User: How can a small helical binder grip a surface that mixes exposed aromatic rings with acidic side chains? My target is a cyclophilin-like domain-containing protein from Erysipelotrichaceae.

Target: MKIKISDTRGNDVTCTLNESEAAHALERMLPLKTSLSDYASNEKGFMPPKKINVFGAPLANGGTEVLAYYRPWNVVMLIYGGYSEYDELYELGMPVAGQGQIRNMKGEVLIEEIY

Starting 72-residue minibinder: SEEEEIEARQKAHIEIHIKAAKSIEEIAKKKGKSDDEAQEAIKEIRLAGRDPELSPEEYEEKAKSIVKEFAQ

In silico complex, binder last:
Amino acid sequence: MKIKISDTRGNDVTCTLNESEAAHALERMLPLKTSLSDYASNEKGFMPPKKINVFGAPLANGGTEVLAYYRPWNVVMLIYGGYSEYDELYELGMPVAGQGQIRNMKGEVLIEEIY
Amino acid sequence: SEEEEIEARQKAHIEIHIKAAKSIEEIAKKKGKSDDEAQEAIKEIRLAGRDPELSPEEYEEKAKSIVKEFAQ
Repeated sequence: MKIKISDTRGNDVTCTLNESEAAHALERMLPLKTSLSDYASNEKGFMPPKKINVFGAPLANGGTEVLAYYRPWNVVMLIYGGYSEYDELYELGMPVAGQGQIRNMKGEVLIEEIY
Repeated sequence: SEEEEIEARQKAHIEIHIKAAKSIEEIAKKKGKSDDEAQEAIKEIRLAGRDPELSPEEYEEKAKSIVKEFAQ
């Protein structure tokens, strides 16, 4: 199952969601209009309208990029440009298109389910 | 309420982290430090904020200390 994150500046990122209940919980909140903030130079994120239950969700193991949930802050993070595993970062899915646009995304985004 | 206090602390920690991470990235750019070095310092700051007993003021002092060490 796929989602699209789009800003008002023509940037679009497509992510696949994994089969975890945490990923399904995010899917059930869509479509979502929210604000994307910078948490670090490689981390964009937004707070979901509801906290996500992470029971059974896989940890994000480090890599180039990930769509993840950082439970301590209640933030869904779109991480790009390399990251290492850190505690309580749960993988929800992966960017599969538009990865090069993530660094340019800012402000209001629409998050929606796509086929 | 207890939930409101927890949420306020969480917001304060996030704001402290974002400010400190920006400082690390600016220092790395100015001094020619690698992206890997900057990411490790930012990770250290994030992990320091995981202590449940840490006040926002105490977290800010730890974060500033890490930034200061990185700047050396």

Advisor: Rings offer surface to bury, while carboxylates need water or polar partners. Here, binder helix 1 lies against the target's Tyr39 and Trp73, and helix 2 faces its Glu43, Asp87 and Glu88. All structures and binding effects are computed rather than measured, and may be mistaken.

User: What does K43R do in helix 2?

Advisor: Predicted binding is essentially unchanged. Arginine keeps lysine's hydrogen bond to the backbone of target Glu85, adding a salt bridge to that residue and contact with Tyr86. These bring no evident gain, so the starting design remains the running best.

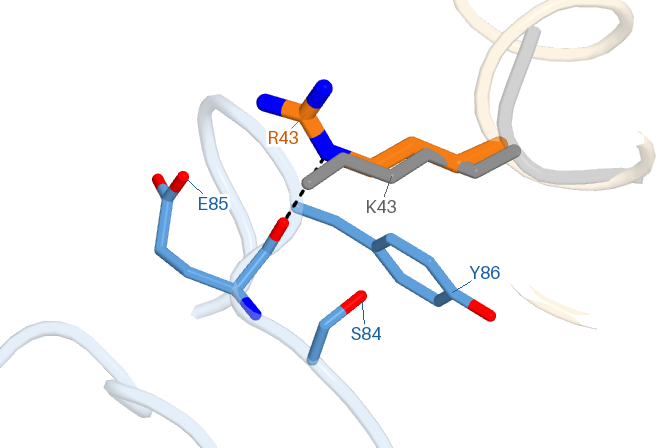
K43R beside target Ser84, Glu85 and Tyr86, with the old side chain gray, the new one orange and target residues blue. Dashes in these pictures mark polar contacts in a single prediction; the discussion ignores those that don't recur across predictions.

User: And I18A, in helix 1?

Advisor: Predicted affinity is lower. Isoleucine rests against target Tyr39, and with alanine the binder has no reliable placement. A methyl group is probably too short to cover the ring.

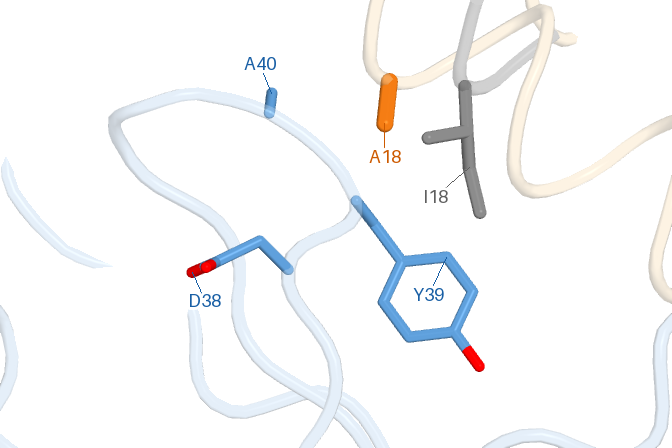
I18A near target Asp38, Tyr39 and Ala40.

User: What about I18L, Q39F and R46M together?

Advisor: The calculation disfavors them, leaving the binding geometry uncertain. They alter the contact with target Tyr39 and remove helix 2 groups that bond to the target's Gly82 backbone and Glu43. This design alone cannot separate their effects.

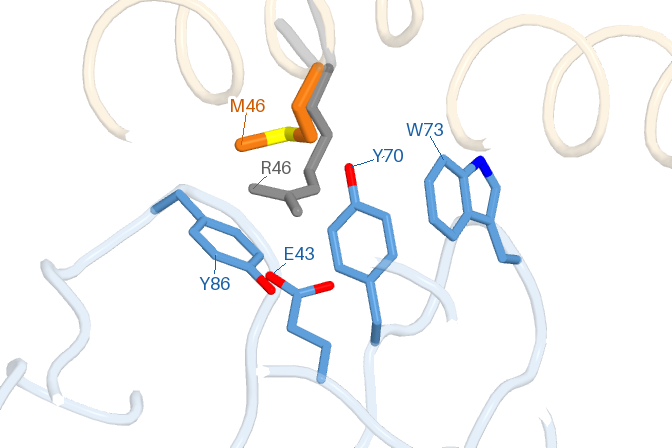
R46M, overlaid on the earlier design's pose, with target Glu43, Tyr70, Trp73 and Tyr86.

User: How does R46Y fare?

Advisor: It is less likely to bind, by the model, and no dependable arrangement emerges. Binder Arg46 forms a salt bridge with target Glu43 while nestling against Tyr70, Trp73 and Tyr86. Tyrosine offers a ring but presumably cannot replace that charge.

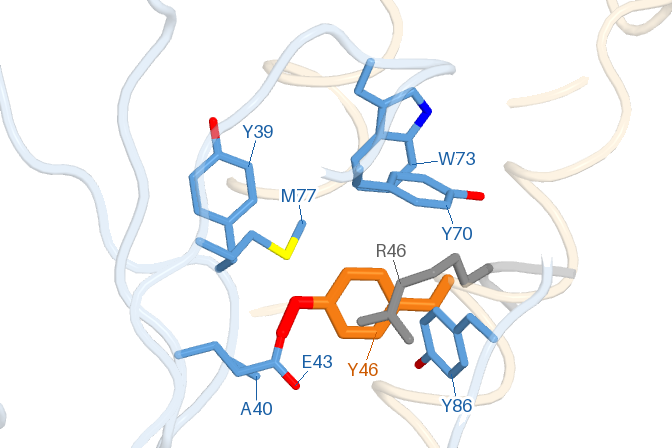
R46Y among target Glu43, Tyr70, Trp73 and Tyr86.

User: And R46M by itself?

Advisor: Predicted binding is reduced, with the placement unresolved. Methionine is long and flexible like arginine but cannot pair with target Glu43, suggesting that nonpolar contact with the rings is insufficient.

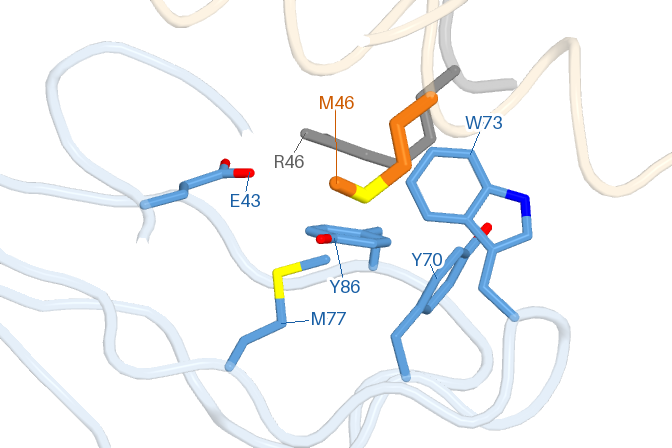
R46M near target Glu43, Tyr70, Trp73 and Met77.

User: What happens with R50L, further along helix 2?

Advisor: Predicted affinity stays about level, so the running best stands. Leucine still touches target Pro72 but gives up arginine's salt bridges to Asp87 and Glu88. Those loop carboxylates may be about as well served by water.

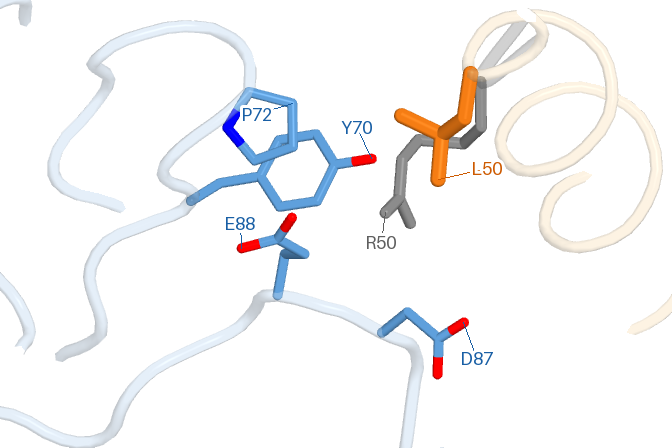
R50L with target Pro72, Asp87 and Glu88.

User: How about R46W?

Advisor: This substitution is disfavored by the calculation, which finds no convincing fit. Tryptophan replaces the arginine held between target Glu43 and the aromatic rings with a rigid, neutral group, again suggesting a need for charge.

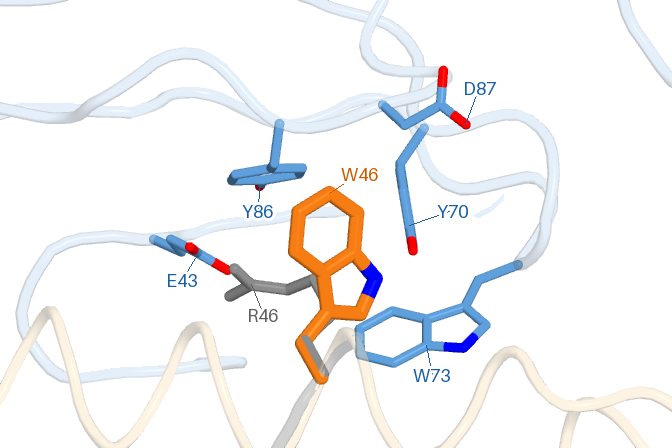
R46W, overlaid on the earlier design's pose, with target Glu43, Tyr70, Trp73 and Tyr86.

User: Suppose Q10R and I14Q, in helix 1, accompany R46K?

Advisor: Predicted affinity is lower, and the docking is uncertain. Binder Gln10 had hydrogen-bonded to the backbone of target Pro72, and binder Ile14 had covered Tyr39 and Trp73. Lysine preserves the charge at 46, but the accompanying substitutions obscure whether it could replace arginine.

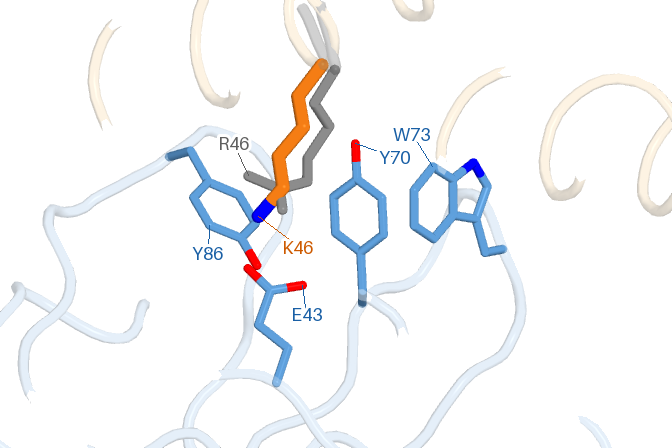
R46K, overlaid on the earlier design's pose, with target Glu43, Tyr70, Trp73 and Tyr86.

User: What does E25S do in helix 1?

Advisor: It makes little difference to predicted binding and is not kept. Serine still hydrogen-bonds to target Ser41, but loses glutamate's backbone bond and snug contact there. Binder Arg50 also loosens against target Glu88. These lost contacts appear dispensable.

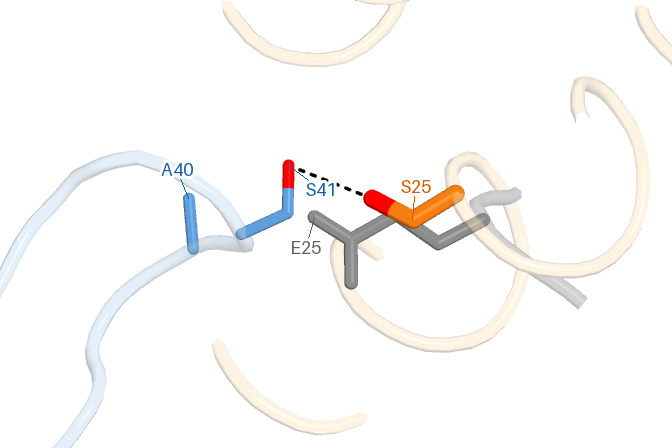
E25S beside target Ala40 and Ser41.

User: And I18K?

Advisor: Predicted affinity is higher, making this the running best. Lysine's hydrocarbon stem preserves the contact with target Tyr39, while its amine adds a hydrogen bond to Ser37. That reach, which alanine lacks, plausibly explains the gain, although binder Gln10 loses contact with target Trp73.

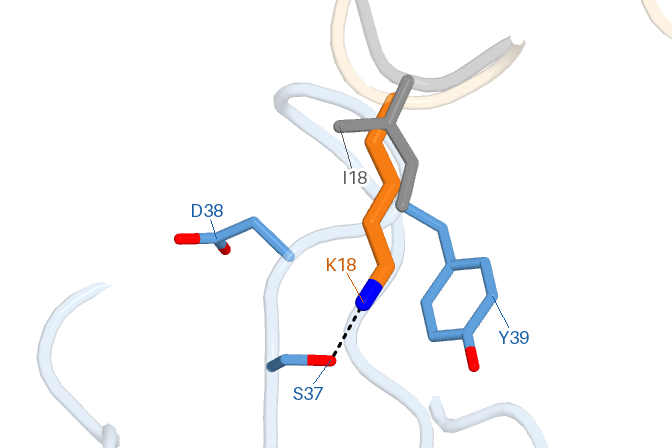
I18K with target Ser37, Asp38 and Tyr39.

User: What about adding H17F, next door?

Advisor: Predicted binding is improved, and the running best now carries I18K and H17F. Histidine touched target Trp73 and hydrogen-bonded to the Tyr39 backbone. Phenylalanine trades that bond for nonpolar contact with both residues, which probably suits this aromatic patch better. Meanwhile, the backbone of binder Gly49 gains a hydrogen bond to target Trp73, and binder Gln39 loses its bond to target Gly82.

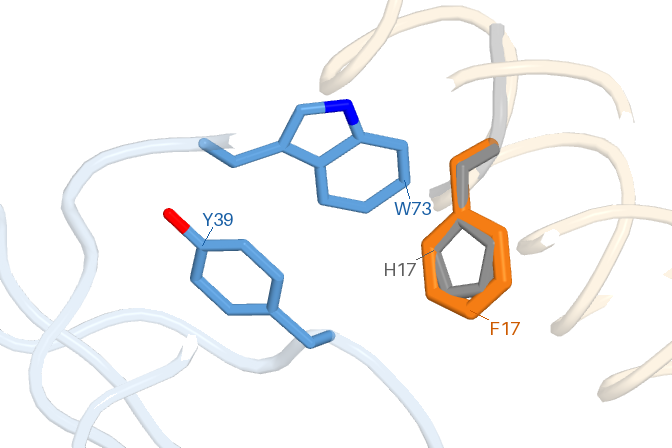
H17F with target Tyr39 and Trp73.

User: How do Q10V, A21L and G49Y fare together?

Advisor: They are far less likely to bind, by the model, with no settled placement. Valine cannot reproduce glutamine's bond to target Pro72. The other substitutions add bulk where binder Ala21 grazes target Tyr39 and Ala40, and where binder Gly49 approaches target Trp73. Crowding is plausible, but no single cause is isolated.

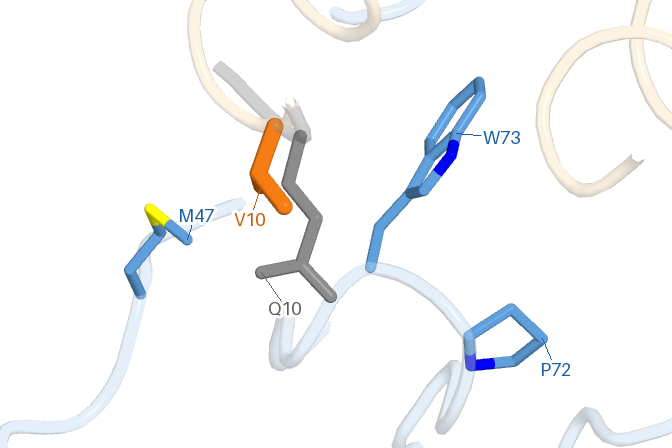
Q10V, overlaid on the earlier design's pose, with target Met47, Pro72 and Trp73.

User: And I14L, F17T and K18I?

Advisor: Predicted affinity is much lower, and the complex is poorly defined. All of these helix 1 positions touch target Tyr39. The design reshapes one side chain, removes the ring against target Trp73 and forfeits the bond to Ser37, so the losses may compound.

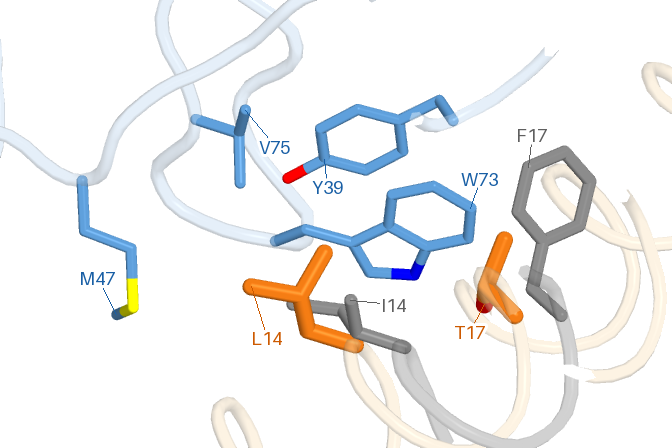
I14L and F17T near target Tyr39, Met47, Trp73 and Val75.

User: What does Q10Y do alone?

Advisor: The calculation strongly disfavors it and cannot place the binder reliably. In the running best, glutamine lies against target Trp73 and donates a hydrogen bond to the Pro72 backbone. A bulky tyrosine probably cannot match that geometry.

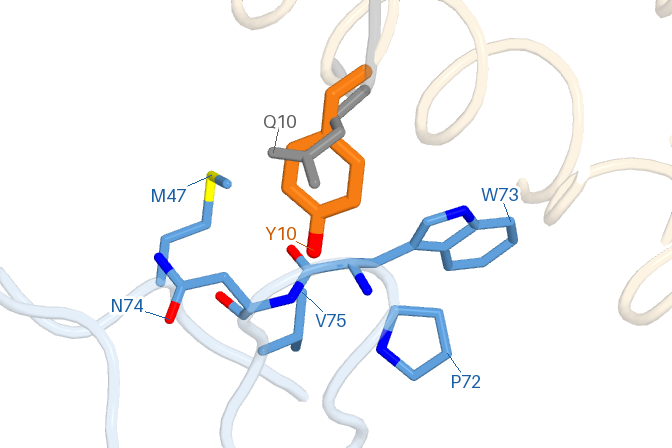
Q10Y, overlaid on the earlier design's pose, with target Met47, Pro72 and Trp73.

User: What about E7L, R50K and P52V?

Advisor: Predicted affinity is much higher, and all are carried into the running best. In helix 1, leucine meets target Met47, a nonpolar partner, where glutamate had no lasting contact. Lysine keeps arginine's contact with target Pro72 and salt bridges to Asp87 and Glu88, and fits closer against Glu88. Valine, replacing a loop proline with no steady partner, just brushes target Pro72 and Trp73.

Elsewhere, binder His13 and Ile14 gain contacts with target Trp73 and Val75 respectively, while binder Glu25 leaves target Ala40. Broader nonpolar burial may explain the gain, but no substitution can be credited individually.

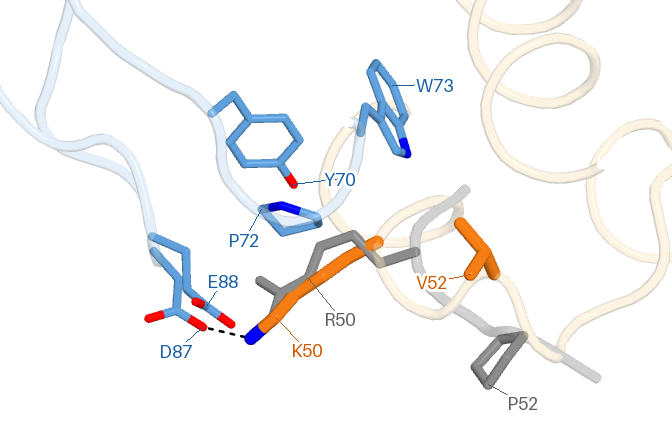
R50K and P52V with target Pro72, Trp73, Asp87 and Glu88.

User: And E15K, in helix 1?

Advisor: Predicted binding is about the same, and the substitution is not kept. Neither side chain steadily touches the target, which probably explains why reversing the charge matters little.

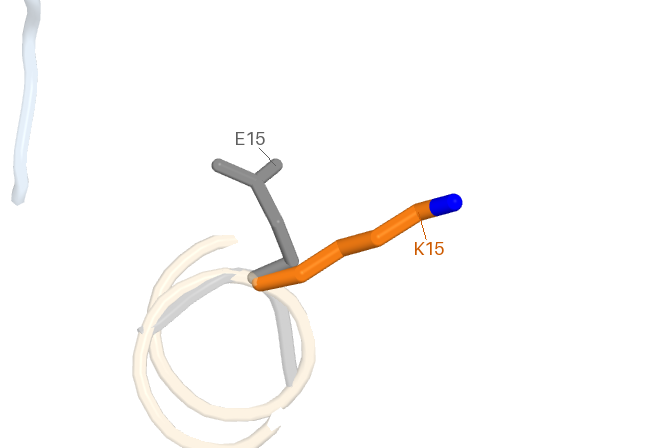
E15K, with no target residue near enough to be drawn.

User: Which design is best overall, and what does this target want?

Advisor: The best carries E7L, H17F, I18K, R50K and P52V. Its interface is confidently modelled, and its predicted binding is far better than the starting design's.

Its sequence: SEEEEILARQKAHIEIFKKAAKSIEEIAKKKGKSDDEAQEAIKEIRLAGKDVELSPEEYEEKAKSIVKEFAQ

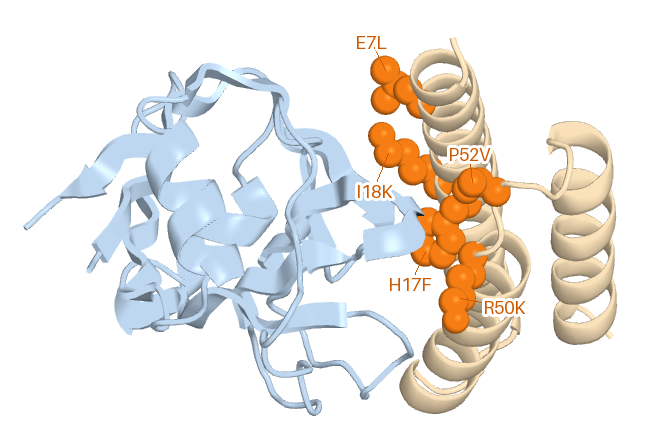
The final complex, with the target pale blue, the binder pale orange and side chains that differ from the start as orange spheres.

The predictions favor nonpolar cover for target Tyr39 and Trp73, supplied by binder Ile14 and Phe17, and a long, polar-tipped Lys18 that reaches target Ser37. They also favor keeping binder Gln10 against the target's Pro72 backbone, and binder Arg46 between target Glu43 and the surrounding rings. Binder Leu7 extends the patch to target Met47, though its support comes only from a combined design.

Binder positions 15, 25, 43 and 50 tolerate the single substitutions tried. The predictions argue against neutral replacements at 46, alanine at 18 and tyrosine at 10, and more tentatively against bulk at 21 and 49.